Q: The target is an HPt domain-containing protein from Paracoccaceae, and the binder is a 70-residue minibinder. How does the starting design sit on it?

Target sequence: MTMVFEFRPSERIVIDTATLGDLFTRLGDRGAEDFVMETVEAISDTLAEVDGLLRKDRMDEIAPRAQRVSKLSAAIGLTSLARVSRDMGIAARRGDLVAYRAVWERLVRIGDRSLAQVWEVPGLSV

Starting design: SGIIIIIEVFLVVIAGLYLLIERYVNRRIEKAESPEEKEKLRAYLEKARKAAEKLYAEAMKILEEEEAKQ

Structure prediction before any mutation:
Amino acid sequence: MTMVFEFRPSERIVIDTATLGDLFTRLGDRGAEDFVMETVEAISDTLAEVDGLLRKDRMDEIAPRAQRVSKLSAAIGLTSLARVSRDMGIAARRGDLVAYRAVWERLVRIGDRSLAQVWEVPGLSV
Amino acid sequence: SGIIIIIEVFLVVIAGLYLLIERYVNRRIEKAESPEEKEKLRAYLEKARKAAEKLYAEAMKILEEEEAKQ
Repeated sequence: MTMVFEFRPSERIVIDTATLGDLFTRLGDRGAEDFVMETVEAISDTLAEVDGLLRKDRMDEIAPRAQRVSKLSAAIGLTSLARVSRDMGIAARRGDLVAYRAVWERLVRIGDRSLAQVWEVPGLSV
Repeated sequence: SGIIIIIEVFLVVIAGLYLLIERYVNRRIEKAESPEEKEKLRAYLEKARKAAEKLYAEAMKILEEEEAKQ
């Protein structure tokens, strides 16, 4: 492993390997793989809902979706996503997310090109 | 700022998903019995790493642009 993702000089993106290990122990290899895939799909679906709410400027409805993403992320060890999603919910309740549609659309286009490739990993695809 | 948080979500999604794939594929490589399967899995992982690095760099540019406006 030689790749490190740092979106700020002092921050690192981490995965909780204890959480992943517990899943594989409790569910077996296949069960854990299925659970991770289902959870990633639920995260993706929930982020698509957030995209729709942002486009409609329905900020008060984003917070529960952000909490759902946070919970789903934590369940599979994505602790950095869990934290940022919780922060997104807080910002949404304050109205700080209003009118950033153009930036969101750029990010979705970037994600669409490569999330399809991520979903096609052998054993992680449905 | 709300824009910054949105960009941070994308950065973490890109990185988190790649790190999950890396761990899963490495486990498959360890369990693979044939050199052909190992080689196929390593090639896939390298392709995924390059795609993730590129997407992460593009999203970081957007973050830097938005931070400069703050």

A: It lays two helices against the target. The first makes mostly hydrophobic contacts, reaching target Phe7, Ile13, Leu81, Trp104 and Trp119. The second meets target Met3, Phe5 and the helix bearing Arg106 and Ile110. Structures and outcomes here are all computed, and no measurement confirms which way any mutation moves binding.

Q: What happens on changing binder alanine 15 to tyrosine?

A: Ala15, in the first helix, rests against target Phe5 and Ile13. The mutant ranks worse than the start, which remains the incumbent, the best design so far. It cannot be placed confidently on the target, so its contacts are unknown. A space that suits a methyl group probably cannot take an aromatic ring.

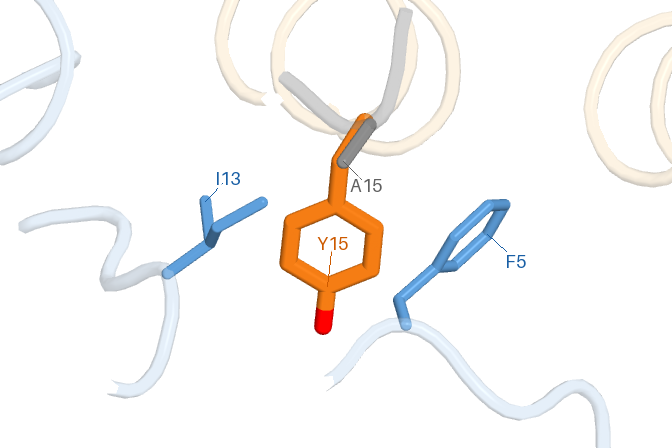
Binder alanine 15 to tyrosine, with the old side chain gray, the new one orange, and target Phe5 and Ile13 blue. Throughout, dashed lines are the polar contacts of just the one model drawn; the text goes by what most predictions agree on, which may be fewer bonds.

Q: And glutamate 67 to leucine, near the end of the binder's second helix?

A: Glu67 only grazes target Arg8. The mutant ranks about the same and is not kept. Leucine finds no lasting partner, which suggests that this position contributes little.

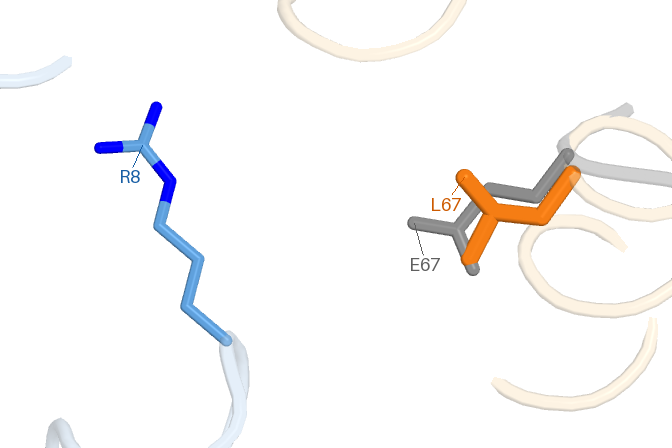
Binder glutamate 67 to leucine, beside target Arg8.

Q: What about reversing a binder charge, arginine 28 to glutamate?

A: Arg28, in the first helix, just brushes target Gly123. The calculation disfavors the mutant and yields no reliable pose. Repulsion from nearby target Glu33 is possible, but the faint original contact does not explain the result.

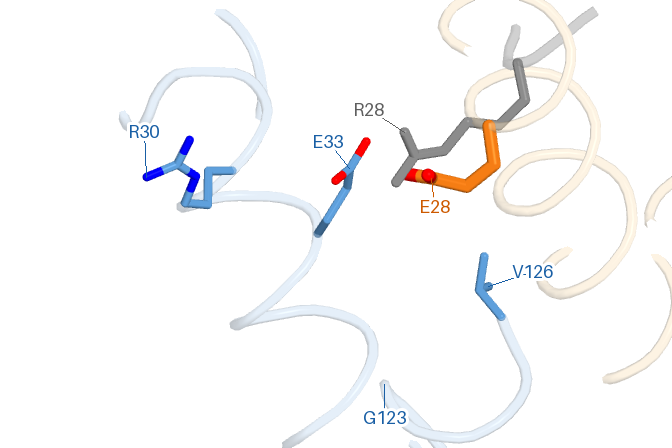
Binder arginine 28 to glutamate, with target Arg30, Glu33, Gly123 and Val126.

Q: How does binder glutamate 22 to tryptophan fare?

A: Glu22, also in the first helix, has no consistent target contact. The mutant is a poorer predicted binder, with no trustworthy placement. The contacts offer no reason, though the large indole may be hard to accommodate.

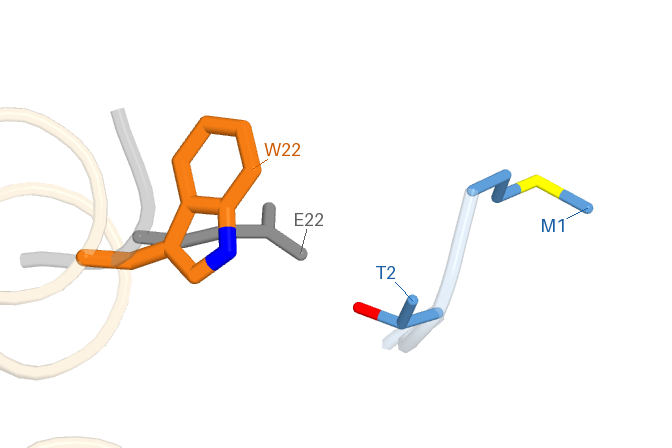
Binder glutamate 22 to tryptophan, near target Met1 and Thr2.

Q: And valine 12 to proline, within the binder's first helix?

A: Val12 nestles among target Phe7, Ile13, Ser80 and Leu81. This mutant ranks worse, and its position on the target is uncertain. Proline lacks the backbone hydrogen-bond donor a helix needs, so it probably distorts this stretch of the interface.

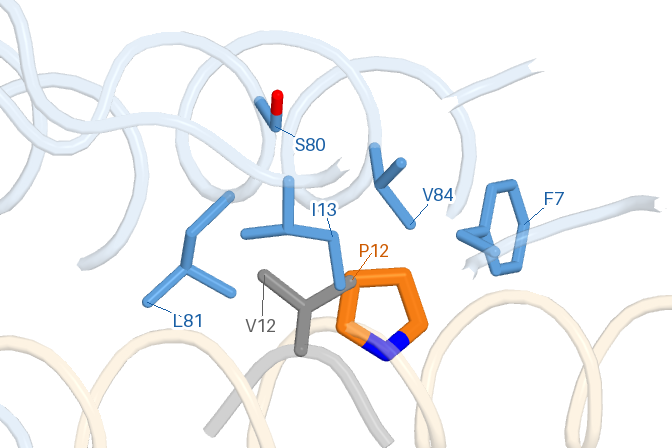
Binder valine 12 to proline, among target Phe7, Ile13, Ser80 and Leu81.

Q: What does binder glutamate 8 to tryptophan do?

A: Glu8, in the first helix, touches target Phe7 and Val84 and forms a salt bridge with target Arg8. The mutant is expected to be a weaker binder, so the start is still the incumbent. No dependable pose emerges. Crowding by the indole is plausible, and the lost charge may contribute.

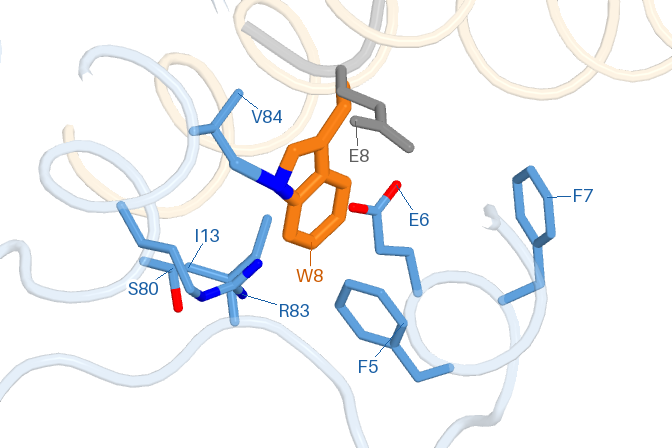
Binder glutamate 8 to tryptophan, with target Phe7, Ser80, Arg83 and Val84.

Q: What about binder tyrosine 24 to phenylalanine?

A: Tyr24, late in the first helix, contacts target Glu33, Val121 and Leu124. The mutant is a far better predicted binder and becomes the incumbent. The ring keeps target Glu33 but trades its other partners for target Phe24, Ala32 and Val36. Among other shifts, binder Leu20 also gains target Val36. Removing the hydroxyl probably lets the ring settle into a largely nonpolar patch without burying a polar group.

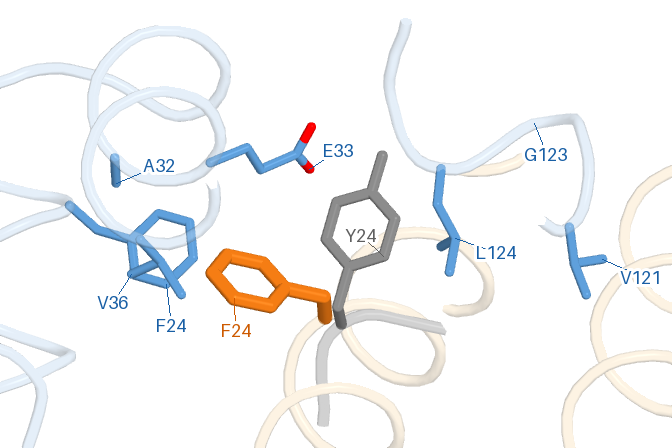
Binder tyrosine 24 to phenylalanine, with target Phe24, Ala32, Glu33, Val36, Val121 and Leu124.

Q: With that carried forward, how does binder glutamate 67 to aspartate compare?

A: In this incumbent, Glu67 forms a salt bridge with target Arg8. The ranking is essentially unchanged, and glutamate stays. The shorter aspartate makes no stable contact. Since leucine is also tolerated, this ion pair seems dispensable.

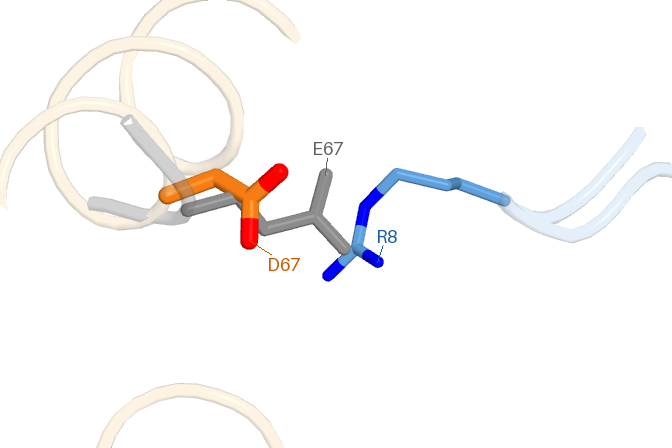
Binder glutamate 67 to aspartate, beside target Arg8.

Q: And leucine 20 to phenylalanine, in the binder's first helix?

A: The leucine lies against target Ile15, Leu20, Val36 and Leu78. The mutant is disfavored by the calculation and dropped. Phenylalanine keeps those partners and adds target Ile76, but binder Phe24 loses target Ala32, and binder Arg27 loses its packing against target Asp29. The bulkier ring may disturb its neighbors' fit.

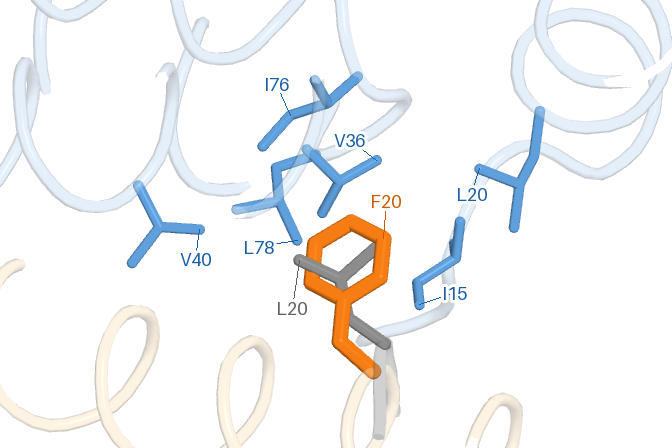
Binder leucine 20 to phenylalanine, among target Ile15, Leu20, Val36, Ile76 and Leu78.

Q: What happens with binder valine 12 to alanine?

A: Here Val12 touches target Ile13, Ser80, Leu81 and Val84. The mutant ranks better and is the new incumbent. Alanine contacts target Phe7 and Leu81. Nearby, binder Val9 gains target Met88, while binder Glu8 gains target Val84 and loses its salt bridge to target Arg8. A small residue that favors helices may let this segment seat better, which also fits the result with helix-breaking proline.

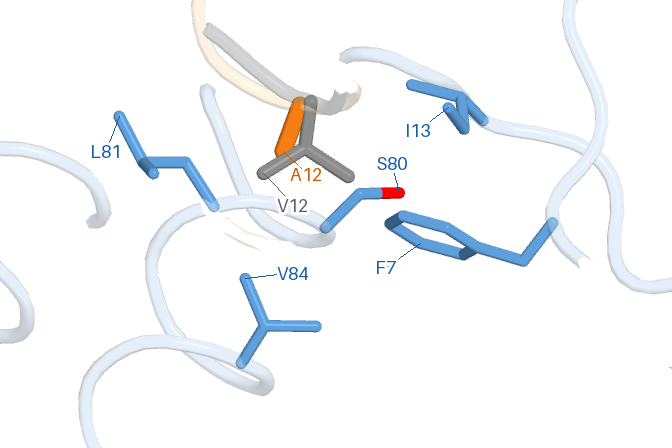
Binder valine 12 to alanine, among target Phe7, Ile13, Ser80, Leu81 and Val84.

Q: And isoleucine 6 to lysine, early in the binder's first helix?

A: Ile6 leans on target Leu97 and Trp104. The mutant is expected to be a far weaker binder and is set aside. Lysine keeps target Trp104 and reaches target Leu54, but binder Phe10 loses target Trp104 and Val108. Placing a charge in this hydrophobic patch is probably costly, and it appears to loosen the adjacent packing.

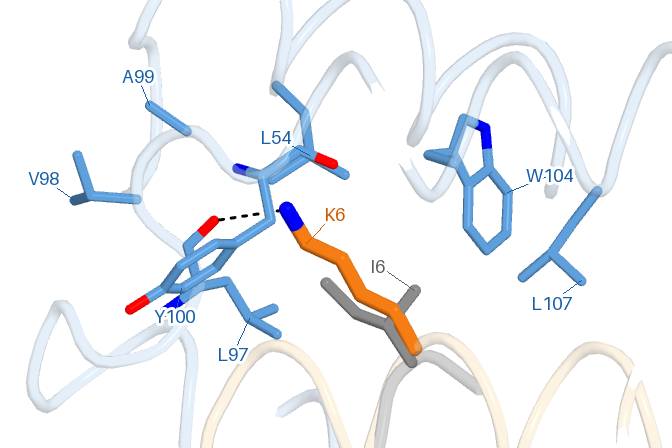
Binder isoleucine 6 to lysine, with target Leu54, Leu97, Tyr100 and Trp104.

Q: What about leucine 55 to glutamate, in the binder's second helix?

A: Leu55 meets target Ile110, Arg113 and Ser114. The mutant ranks about level with the incumbent, which stays. Glutamate retains target Ile110 and Ser114 and hydrogen-bonds to the serine, while binder Glu58 loses its salt bridge to target Arg113. The gains and losses may cancel.

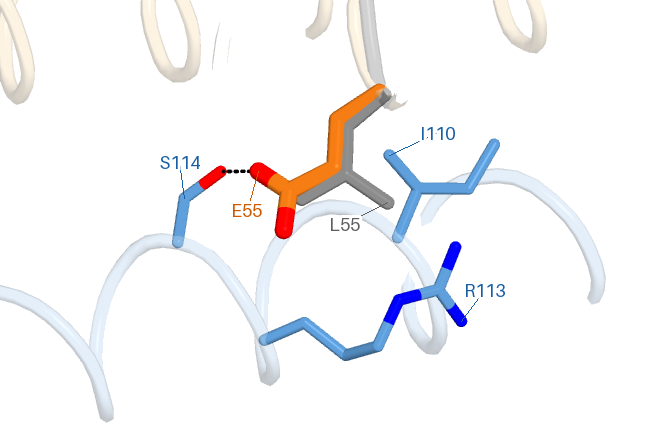
Binder leucine 55 to glutamate, beside target Ile110, Arg113 and Ser114.

Q: How does binder leucine 17 to isoleucine fare?

A: Leu17, midway along the first helix, contacts target Val40, Leu115 and Trp119. The calculation shows no real preference, so leucine is retained. Isoleucine touches target Ser114, Leu115 and Val118. A hydrophobic side chain of equal size apparently finds comparable packing.

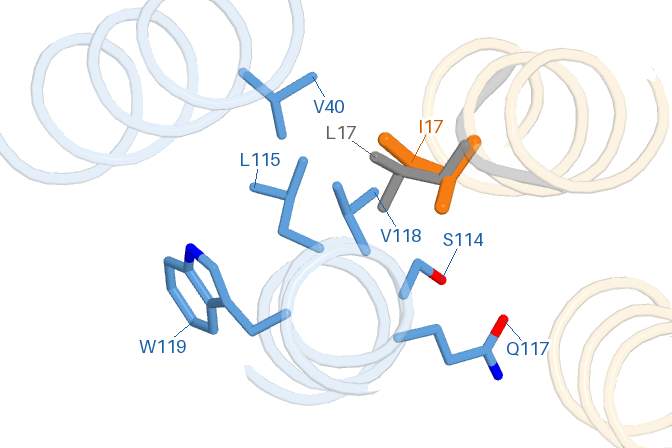
Binder leucine 17 to isoleucine, with target Val40, Ser114, Leu115, Val118 and Trp119.

Q: And binder arginine 23 to tyrosine?

A: Arg23, in the first helix, touches target Thr17. The mutant is favored by the calculation and takes over as incumbent. Tyrosine keeps that contact, adds target Leu20 and Phe24, and hydrogen-bonds to the backbone of target Gly21. Its ring probably covers this nonpolar surface better than arginine does, while its hydroxyl has a polar partner.

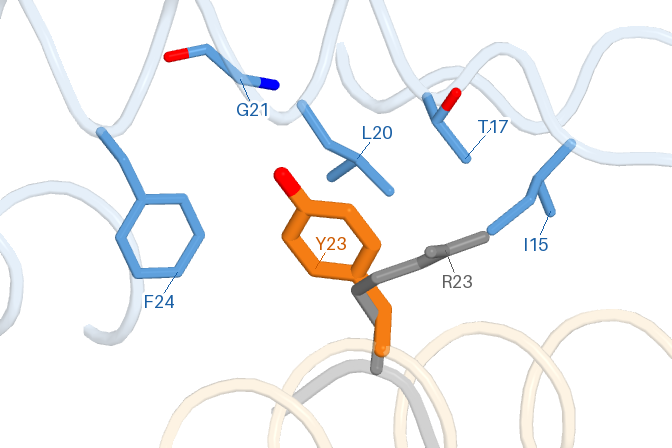
Binder arginine 23 to tyrosine, with target Thr17, Leu20, Gly21 and Phe24.

Q: What does binder phenylalanine 10 to tyrosine do?

A: Phe10, in the first helix, sits against target Trp104, Leu107 and Val108. The mutant ranks much the same and is not adopted. Tyrosine keeps target Leu107 and Val108 and exchanges Trp104 for Gly111. The site seems to accept the hydroxyl without rewarding it.

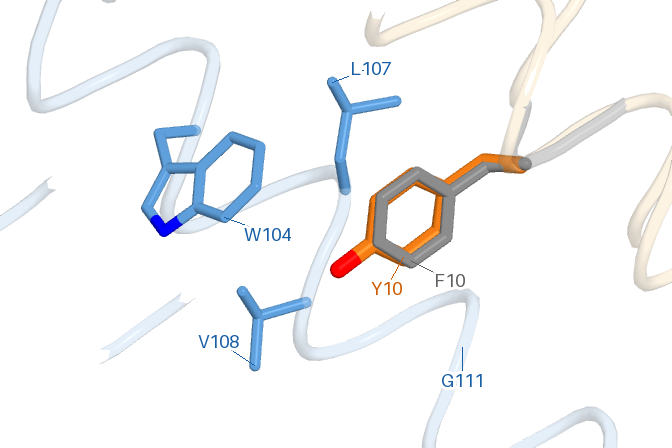
Binder phenylalanine 10 to tyrosine, with target Trp104, Leu107, Val108 and Gly111.

Q: And isoleucine 5 to leucine, in the same binder helix?

A: Ile5 touches target Asp87 and Met88. Predicted binding is about equal, and the incumbent stands. Leucine keeps only the aspartate contact, so touching the methionine from here may matter little.

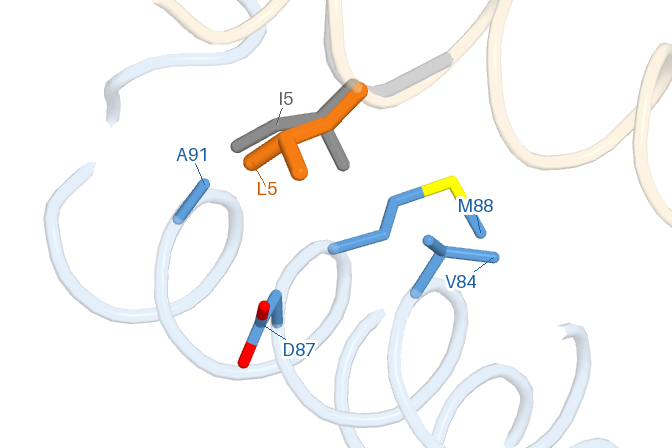
Binder isoleucine 5 to leucine, near target Val84, Asp87, Met88 and Ala91.

Q: What about binder leucine 17 to valine?

A: Leu17 now contacts target Val40, Ser114, Leu115 and Trp119. The mutant is a poorer predicted binder and is not kept. Valine touches target Ser114, Leu115 and Val118, just as the tolerated isoleucine does, so that switch alone is no explanation. With valine, however, binder Leu20 and Ile21 also lose target Trp119. The smaller side chain may underfill the site and unsettle the surrounding packing.

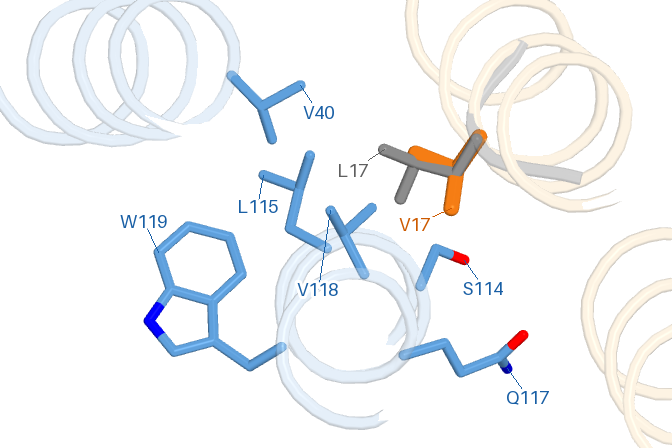
Binder leucine 17 to valine, with target Val40, Ser114, Leu115, Val118 and Trp119.

Q: How does binder leucine 41 to isoleucine compare?

A: Leu41, in the second helix, makes only glancing contact with target Leu124. The mutant ranks worse, so leucine stays. Isoleucine has no persistent target partner. Elsewhere, binder Leu17 loses target Ser114, binder Leu20 loses target Val36, and binder Glu58 gains target Ile110. Branching close to the backbone might alter how the helices sit together, but the local contacts do not settle the cause.

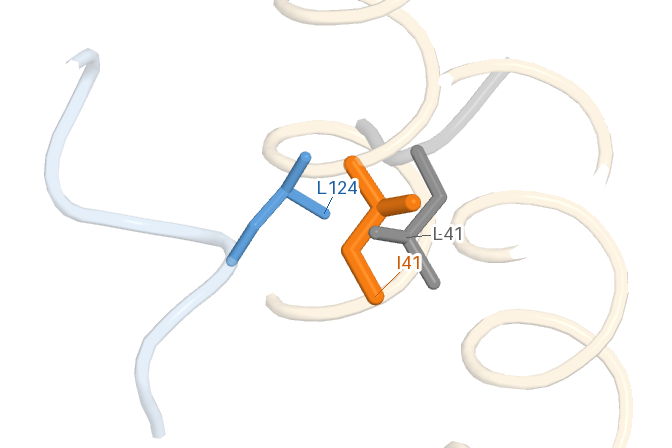
Binder leucine 41 to isoleucine, near target Leu124.

Q: Which design comes out best overall?

A: The one carrying tyrosine 24 to phenylalanine, valine 12 to alanine and arginine 23 to tyrosine. It ranks far better than the start, and its interface is predicted with confidence.

Its sequence: SGIIIIIEVFLAVIAGLYLLIEYFVNRRIEKAESPEEKEKLRAYLEKARKAAEKLYAEAMKILEEEEAKQ

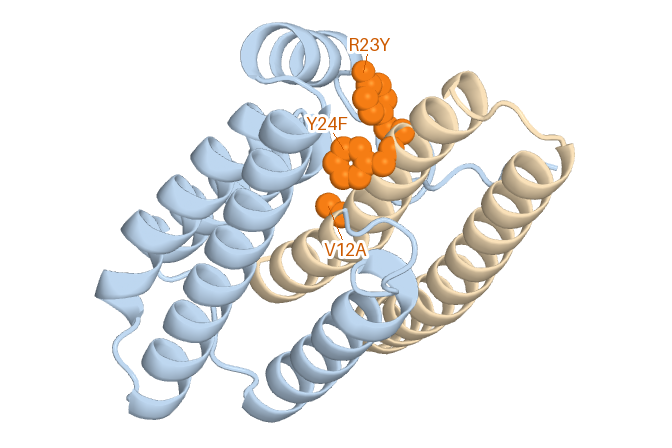
The whole complex, with the target pale blue, the binder pale orange and the side chains that differ from the start as orange spheres.

Q: What does this target want from a binder?

A: The predictions favor a mostly hydrophobic first helix with side chains sized to each site. On the binder, that means a small, helix-friendly alanine at 12, phenylalanine at 24 against target Phe24 and Val36, and tyrosine at 23, where a ring can pack and a hydroxyl can reach the target backbone. They also favor keeping a nonpolar residue at binder position 6, alanine at 15, leucine or isoleucine at 17 and leucine at 20. Phenylalanine and tyrosine serve about equally at 10, and the mutations tried at 5, 55 and 67 make little difference.

The calculation strongly disfavors lysine at binder position 6. It also weighs against proline at 12, large aromatics at 8, 15, 20 and 22, and the smaller valine at 17. Glutamate at 28 and isoleucine at 41 rank worse too, so even a position with little target contact is not necessarily free to change.